The target is gentisate 1,2-dioxygenase from Actinomycetes, possibly one domain of it, and the binder is a nanobody.

Target: MDFRRSEPENLQREHGLDLKLLHPWPGLATPFRGAWCVLRPGDVTDRHQHREQELFIAMSGRAEVVVGGDTHVLEAGDLALMPGSVDHHIQNPHEEDFSYYAIWWDGIMAGEYLAEERPA

Starting design: QVQLQESGGGLVQAGGSLRLSCAAAGRTSDVLAYGWFRQAPGKEREFVGTMFLDTDKAYYADSVKGRFIISRDNAKNTVYLQMNSLKPEDTAVYYCAAPVRSRETGEIHRYWGQGTQVTVSS

Predicted structure:
């Protein structure tokens, strides 16, 4: 088992938010990539369009996901699945931090995972 | 690039009012929101409120709801923080902040003013 403790003071500022990439994990391969993400009050993420599908798993606080001009509130425990090639961003207009996992994948990542030799 | 300058801070007795201004210059048409933050001595900077420019919708911290009002003057590129029923706990340096999105890349840059001191005496 590879174990990683949460490190809220050890995040990198990227794309308008604070994050920690989940990979690499020594000795563990996955068909996806991901990050632990924190939006501080007033943060707005970069707007992206990418071919990867992406899952947001809301952990604490709340924020707004903006998709094609429509706004959806995410609260702790909510899930949002973003199909590939859809413009989106997230904004936190609230006074508490919003924390979430972002998990993303595509066919290339899945193919690389399946091609790797792994112990039985 | 956006430059922000706060003004209107000062000394006021508890129960009084002040109006802060944040004047914006530069590429202000790309600003998404104007936010207000404050930092008391020995404390972390905290959120006060923000207004999104596309909807004019304002959001506030619980500690200031009903006492503080964010408004703006589109012609002057200025956002205001009307602070009513002031308490000694409101004493802080107040900062204006603005996220600006690049039309070319979608990247966000957040610009900050230098701050204005508000002191509320009992």
């Amino acid at each position: 088992m590879d174990f990683r403790r949460s490190e809220p003071e050890n995040l990198q500022r990227e794309h308008g938010l604070d994050l920690k990439l989940l990979h690499p994990w020594p000795g563990l391969a996955t068909p996806f990539r991901g990050a632990w993400c924190v939006l501080r009050p007033g943060d707005v993420t970069d707007r992206h369009q990418h071919r990867e599908q992406e899952l947001f798993i809301a952990m604490s606080g709340r924020a707004e996901v903006v998709v094609g001009g429509d706004t959806h509130v995410l609260e702790a425990g909510d899930l949002a699945l973003m199909p590939g090639s859809v413009d989106h961003h997230i904004q936190n207009p609230h006074e508490e931090d919003f924390s979430y996992y972002a998990i993303w994948w595509d066919g290339i990542m899945a193919g690389e995972y399946l091609a790797e030799e792994r112990p039985a | 690039q956006v430059q922000l300058q706060e003004s209107g801070g000062g000394l006021v007795q508890a129960g009084g009012s002040l109006r802060l201004s944040c004047a914006a210059a530069g590429r202000t048409s790309d600003v998404l929101a104007y936010g207000w933050f404050r930092q008391a001595p020995g404390k972390e900077r905290e959120f006060v409120g923000t207004m999104f420019l596309d909807t004019d919708k304002a959001y506030y911290a619980d500690s200031v709801k009903g006492r503080f009002i964010i408004s703006r003057d589109n012609a002057k590129n200025t956002v205001y923080l009307q602070m009513n029923s002031l308490k000694p706990e409101d004493t802080a340096v107040y900062y204006c902040a603005a996220p600006v999105r690049s039309r070319e890349t979608g990247e966000i840059h957040r610009y900050w003013g230098q701050g204005t001191q508000v002191t509320v005496s009992s």

The nanobody sits across the target's P41–R47 and Q91–E95 stretches. CDR3 lies along the first, while CDR2 and nearby framework residues cover the second. Numbering runs sequentially along each chain, not by an antibody scheme. All structures and binding effects here are computed, not measured.

## Step 1: L32→P

Problem: How does L32→P in CDR1 fare?

Solution: It ranks worse than the start and is dropped. Leucine only grazes the target's V44, yet with proline no reliable pose emerges. The rigid ring may distort CDR1.

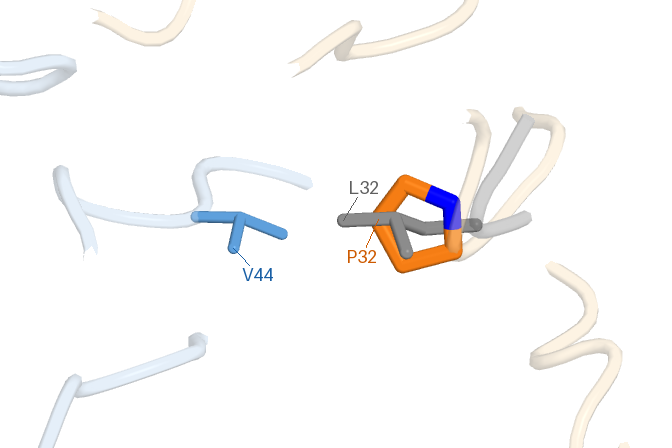
L32→P near the target's V44, with the old side chain gray, the new one orange and target residues blue. The close-ups each come from a single predicted structure, whose polar contacts are dashed; the description keeps to bonds found in a majority of the models.

## Step 2: Y59→G

Problem: What does Y59→G in CDR2 do?

Solution: Predicted affinity increases, making this the best design so far. Tyrosine hydrogen-bonds to the target's E64 and rests on P93 and H94; glycine merely brushes P93. The nanobody shifts, giving up some CDR3 contacts but bringing its L32 against the target's V44, and its T50 and F52 against G42. Removing the ring probably allows a better overall seat.

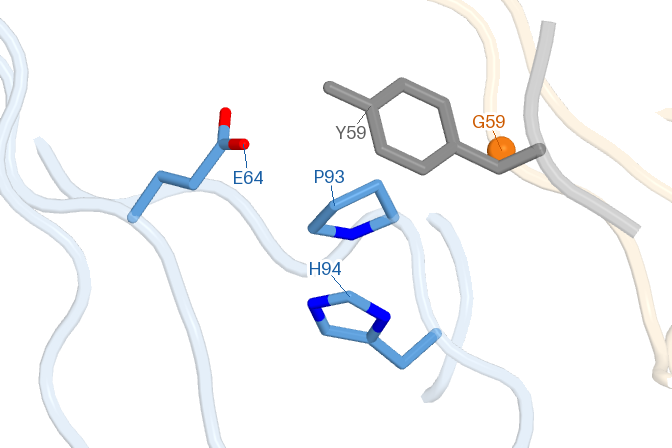
Y59→G beside the target's E64, P93 and H94.

## Step 3: I108→E

Problem: What follows from I108→E in CDR3?

Solution: The calculation strongly disfavors it, so isoleucine stays. Isoleucine lies against the target's G16, T45 and D46, whereas glutamate finds no lasting partner. The pose moves, breaking the salt bridge from the binder's K57 to the target's E64. Repulsion from the target's D46 is a plausible cause.

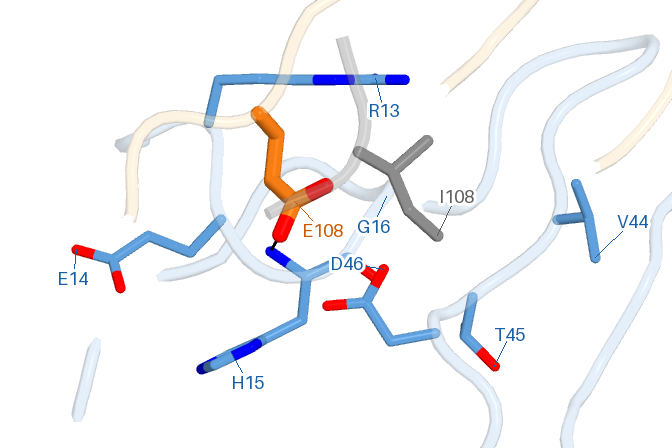
I108→E among the target's R13–G16 and V44–D46.

## Step 4: P99→N

Problem: How does P99→N in CDR3 compare?

Solution: It is predicted to boost binding and is carried forward. Proline leans on the target's V44; asparagine instead hydrogen-bonds to D43, and the binder's R110 gains a hydrogen bond to the target's P41 backbone. An amide donor seems well suited to this acidic spot.

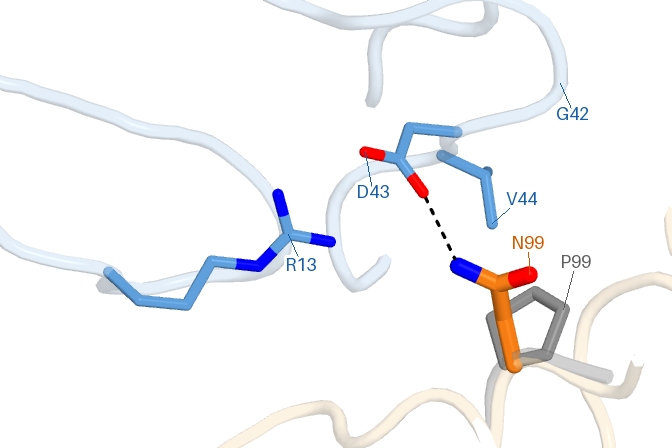
P99→N near the target's R13, G42, D43 and V44.

## Step 5: E107→D

Problem: Does E107→D in CDR3 change the ranking?

Solution: It ranks about the same and is not kept. Glutamate has no steady partner in this pose, and aspartate only skims the target's H15, so little appears to be at stake.

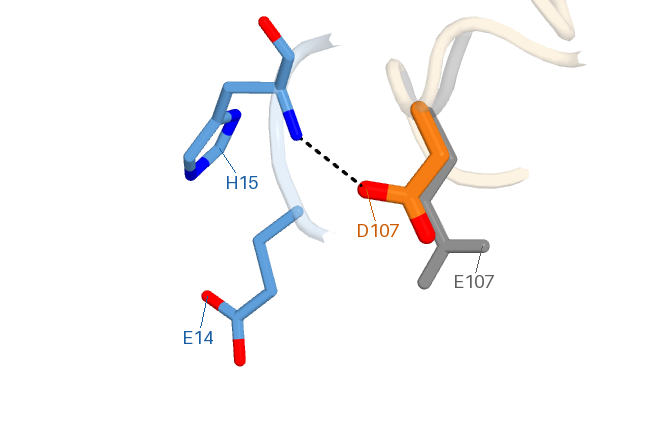
E107→D near the target's E14 and H15.

## Step 6: I108→V

Problem: What about I108→V in CDR3?

Solution: Predicted affinity holds level, and isoleucine remains. Valine keeps contact with the target's G16 and D46 but loses H15 and T45, while the binder's N99 settles against the target's V44. Isoleucine's extra reach seems dispensable.

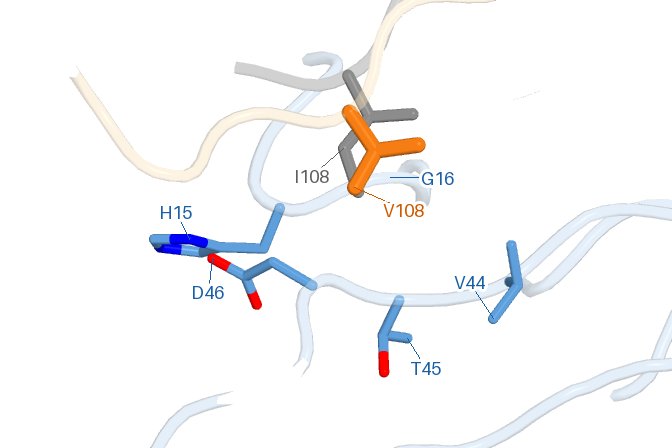
I108→V beside the target's H15, G16 and V44–D46.

## Step 7: R101→H

Problem: How does R101→H in CDR3 turn out?

Solution: The ranking hardly moves, so arginine is retained. Its salt bridge to the target's D46 gives way to a faint touch from histidine. Either that bridge is worth little, or small gains elsewhere offset it.

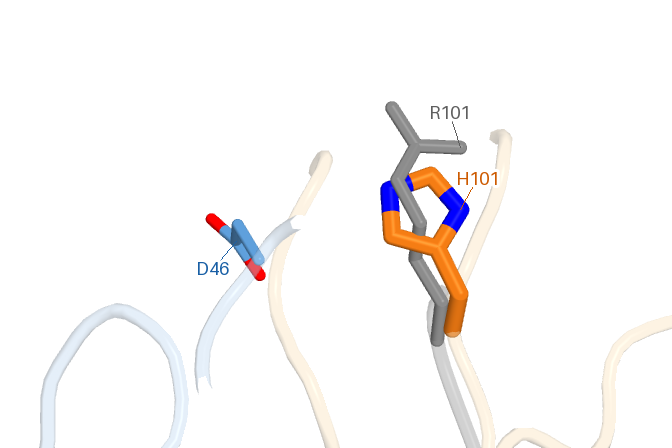
R101→H next to the target's D46.

## Step 8: R110→M

Problem: What is the effect of R110→M in CDR3?

Solution: The variant is a far poorer predicted binder and is discarded. Arginine forms a salt bridge with the target's D43 and a hydrogen bond to the P41 backbone. Uncharged methionine can replace neither, which likely explains why its pose is uncertain.

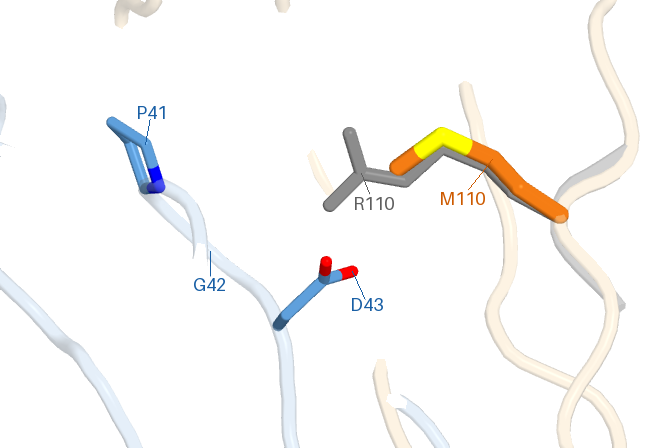
R110→M laid onto the earlier pose, by the target's P41, G42 and D43.

## Step 9: G59→E

Problem: Where does G59→E in CDR2 rank?

Solution: It ranks far worse, and glycine stays. Glycine just reaches the target's P93; with glutamate, the nanobody cannot be placed with confidence. The added bulk, and an acid near the target's E64, may both be unwelcome.

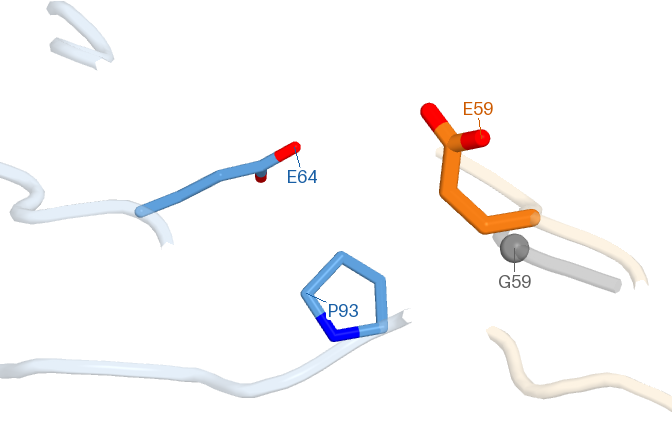
G59→E near the target's E64 and P93.

## Step 10: F52→P

Problem: What happens with F52→P in CDR2?

Solution: Predicted affinity decreases sharply, and the mutation is set aside. Phenylalanine spans both target stretches, touching G42, V44 and Q91–P93. Proline yields no dependable pose, presumably because it removes that broad surface and may bend CDR2.

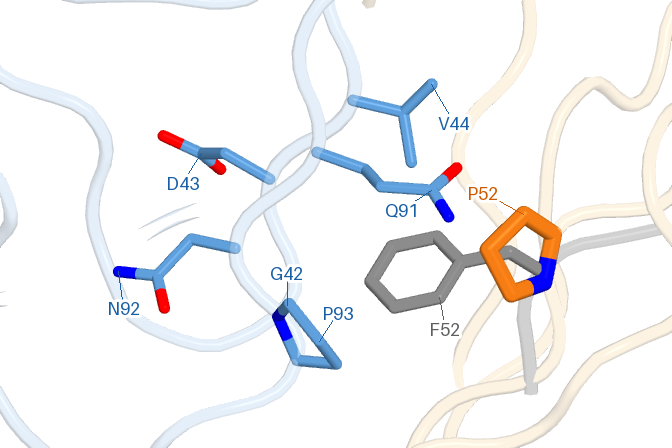
F52→P between the target's G42–V44 and Q91–P93.

## Step 11: T55→K

Problem: How does the calculation judge T55→K in CDR2?

Solution: It is disfavored, so threonine stays. Threonine sits on the target's V66 and hydrogen-bonds to Q91. Lysine pairs with the target's E95 instead, in a different pose. The new salt bridge apparently does not repay the loss of the earlier fit.

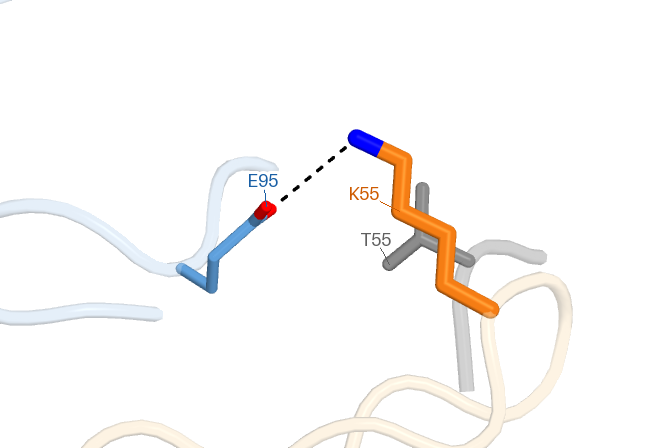
T55→K and the target's E95, with the old binder laid onto the new pose.

## Step 12: R110→K

Problem: What does R110→K in CDR3 bring?

Solution: Predicted binding is essentially unchanged, and arginine is kept. Lysine loses the hydrogen bond to the target's P41 backbone but preserves the D43 salt bridge. Set beside methionine, this suggests that the positive charge matters most.

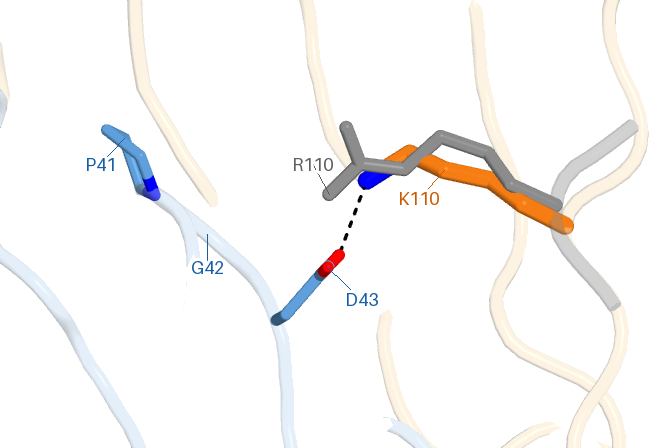
R110→K by the target's P41, G42 and D43.

## Step 13: K57→R/I108→A

Problem: How does K57→R/I108→A, in CDR2 and CDR3, perform?

Solution: The pair ranks better and becomes the best design so far. Arginine keeps lysine's salt bridge to the target's E64 and also lies against P93. Alanine gives up isoleucine's contacts with the target's H15, G16, T45 and D46. The binder's R101 lets go of D46, while the backbone of its S102 gains a hydrogen bond there. Neither mutation is tested alone, so neither can take the credit.

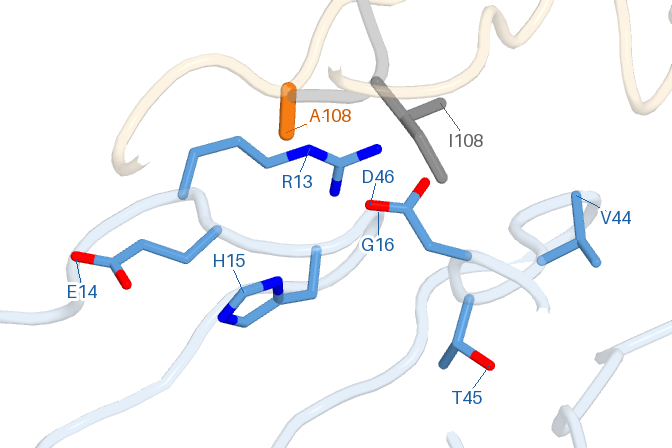
I108→A among the target's R13–G16 and V44–D46.

## Step 14: G59→D/S102→N

Problem: What comes of G59→D/S102→N, in CDR2 and CDR3?

Solution: Together they are predicted to diminish binding greatly, and both are dropped. Glycine's light touch on the target's P93 and serine's backbone hydrogen bond to D46 give way to an uncertain pose. Aspartate may repeat glutamate's trouble at position 59, but the two effects cannot be separated.

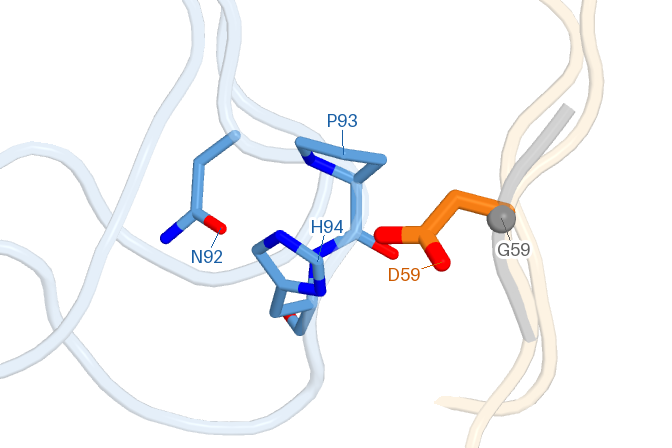
G59→D laid onto the earlier pose, near the target's N92, P93 and H94.

## Step 15: L32→I

Problem: How does L32→I in CDR1 compare?

Solution: It is a poorer predicted binder, so leucine remains. Both side chains meet the target's V44, which leaves the drop unexplained locally. The binder's S102 does lose its hydrogen bond to the target's D46, hinting at an indirect effect.

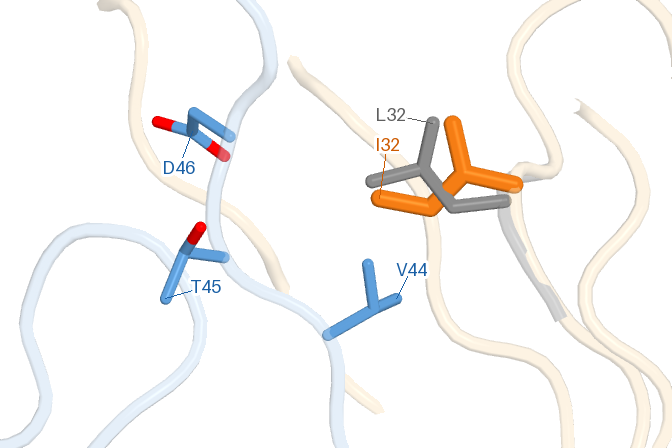
L32→I beside the target's V44, T45 and D46.

## Step 16: G59→Y

Problem: What does G59→Y in CDR2 do at this stage?

Solution: It ranks far worse, and glycine stays. Tyrosine regains its contacts with the target's E64, P93 and H94, but the pose shifts. The binder's T50 and F52 leave the target's G42, and F52 also leaves V44. As in step 2, the overall seat seems to outweigh tyrosine's own contacts.

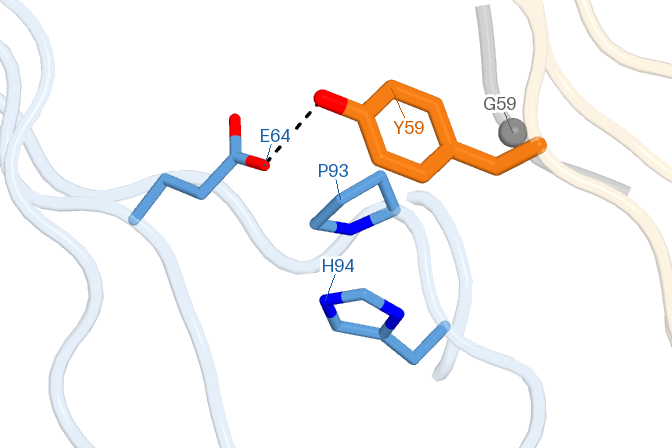
G59→Y beside the target's E64, P93 and H94.

## The final design

The best design comes from step 13 and carries K57→R/Y59→G/P99→N/I108→A. It ranks far better than the start, and its interface is predicted with confidence.

Final design: QVQLQESGGGLVQAGGSLRLSCAAAGRTSDVLAYGWFRQAPGKEREFVGTMFLDTDRAGYADSVKGRFIISRDNAKNTVYLQMNSLKPEDTAVYYCAANVRSRETGEAHRYWGQGTQVTVSS

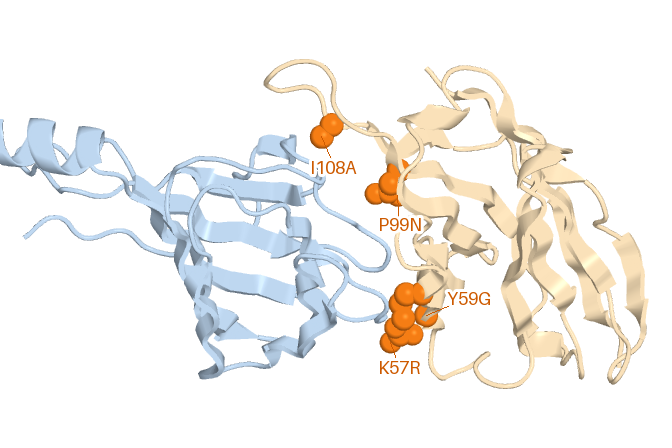
The final complex, with the target pale blue, the binder pale orange and side chains that differ from the start as orange spheres.

## What this target wants

The predictions favor a positive side chain, arginine or lysine, at binder position 110 and a hydrogen-bonding asparagine at 99, both facing the target's D43. They favor the binder's aromatic F52 across the target's G42, V44 and Q91–P93, its L32 on V44, and its small polar T55 by V66 and Q91. A basic residue at binder position 57 pairs with the target's E64, while glycine at 59 appears to let the nanobody settle. The binder's F47, A61 and D62 meet the target around E95, and its D54 pairs with R47, though these go untested.

Binder positions 101 and 107 tolerate the substitutions tried, and 108 accepts smaller nonpolar residues. The predictions disfavor glutamate at 108, tyrosine or glutamate at 59, proline at 32 or 52, isoleucine at 32, lysine at 55, and loss of the charge at 110.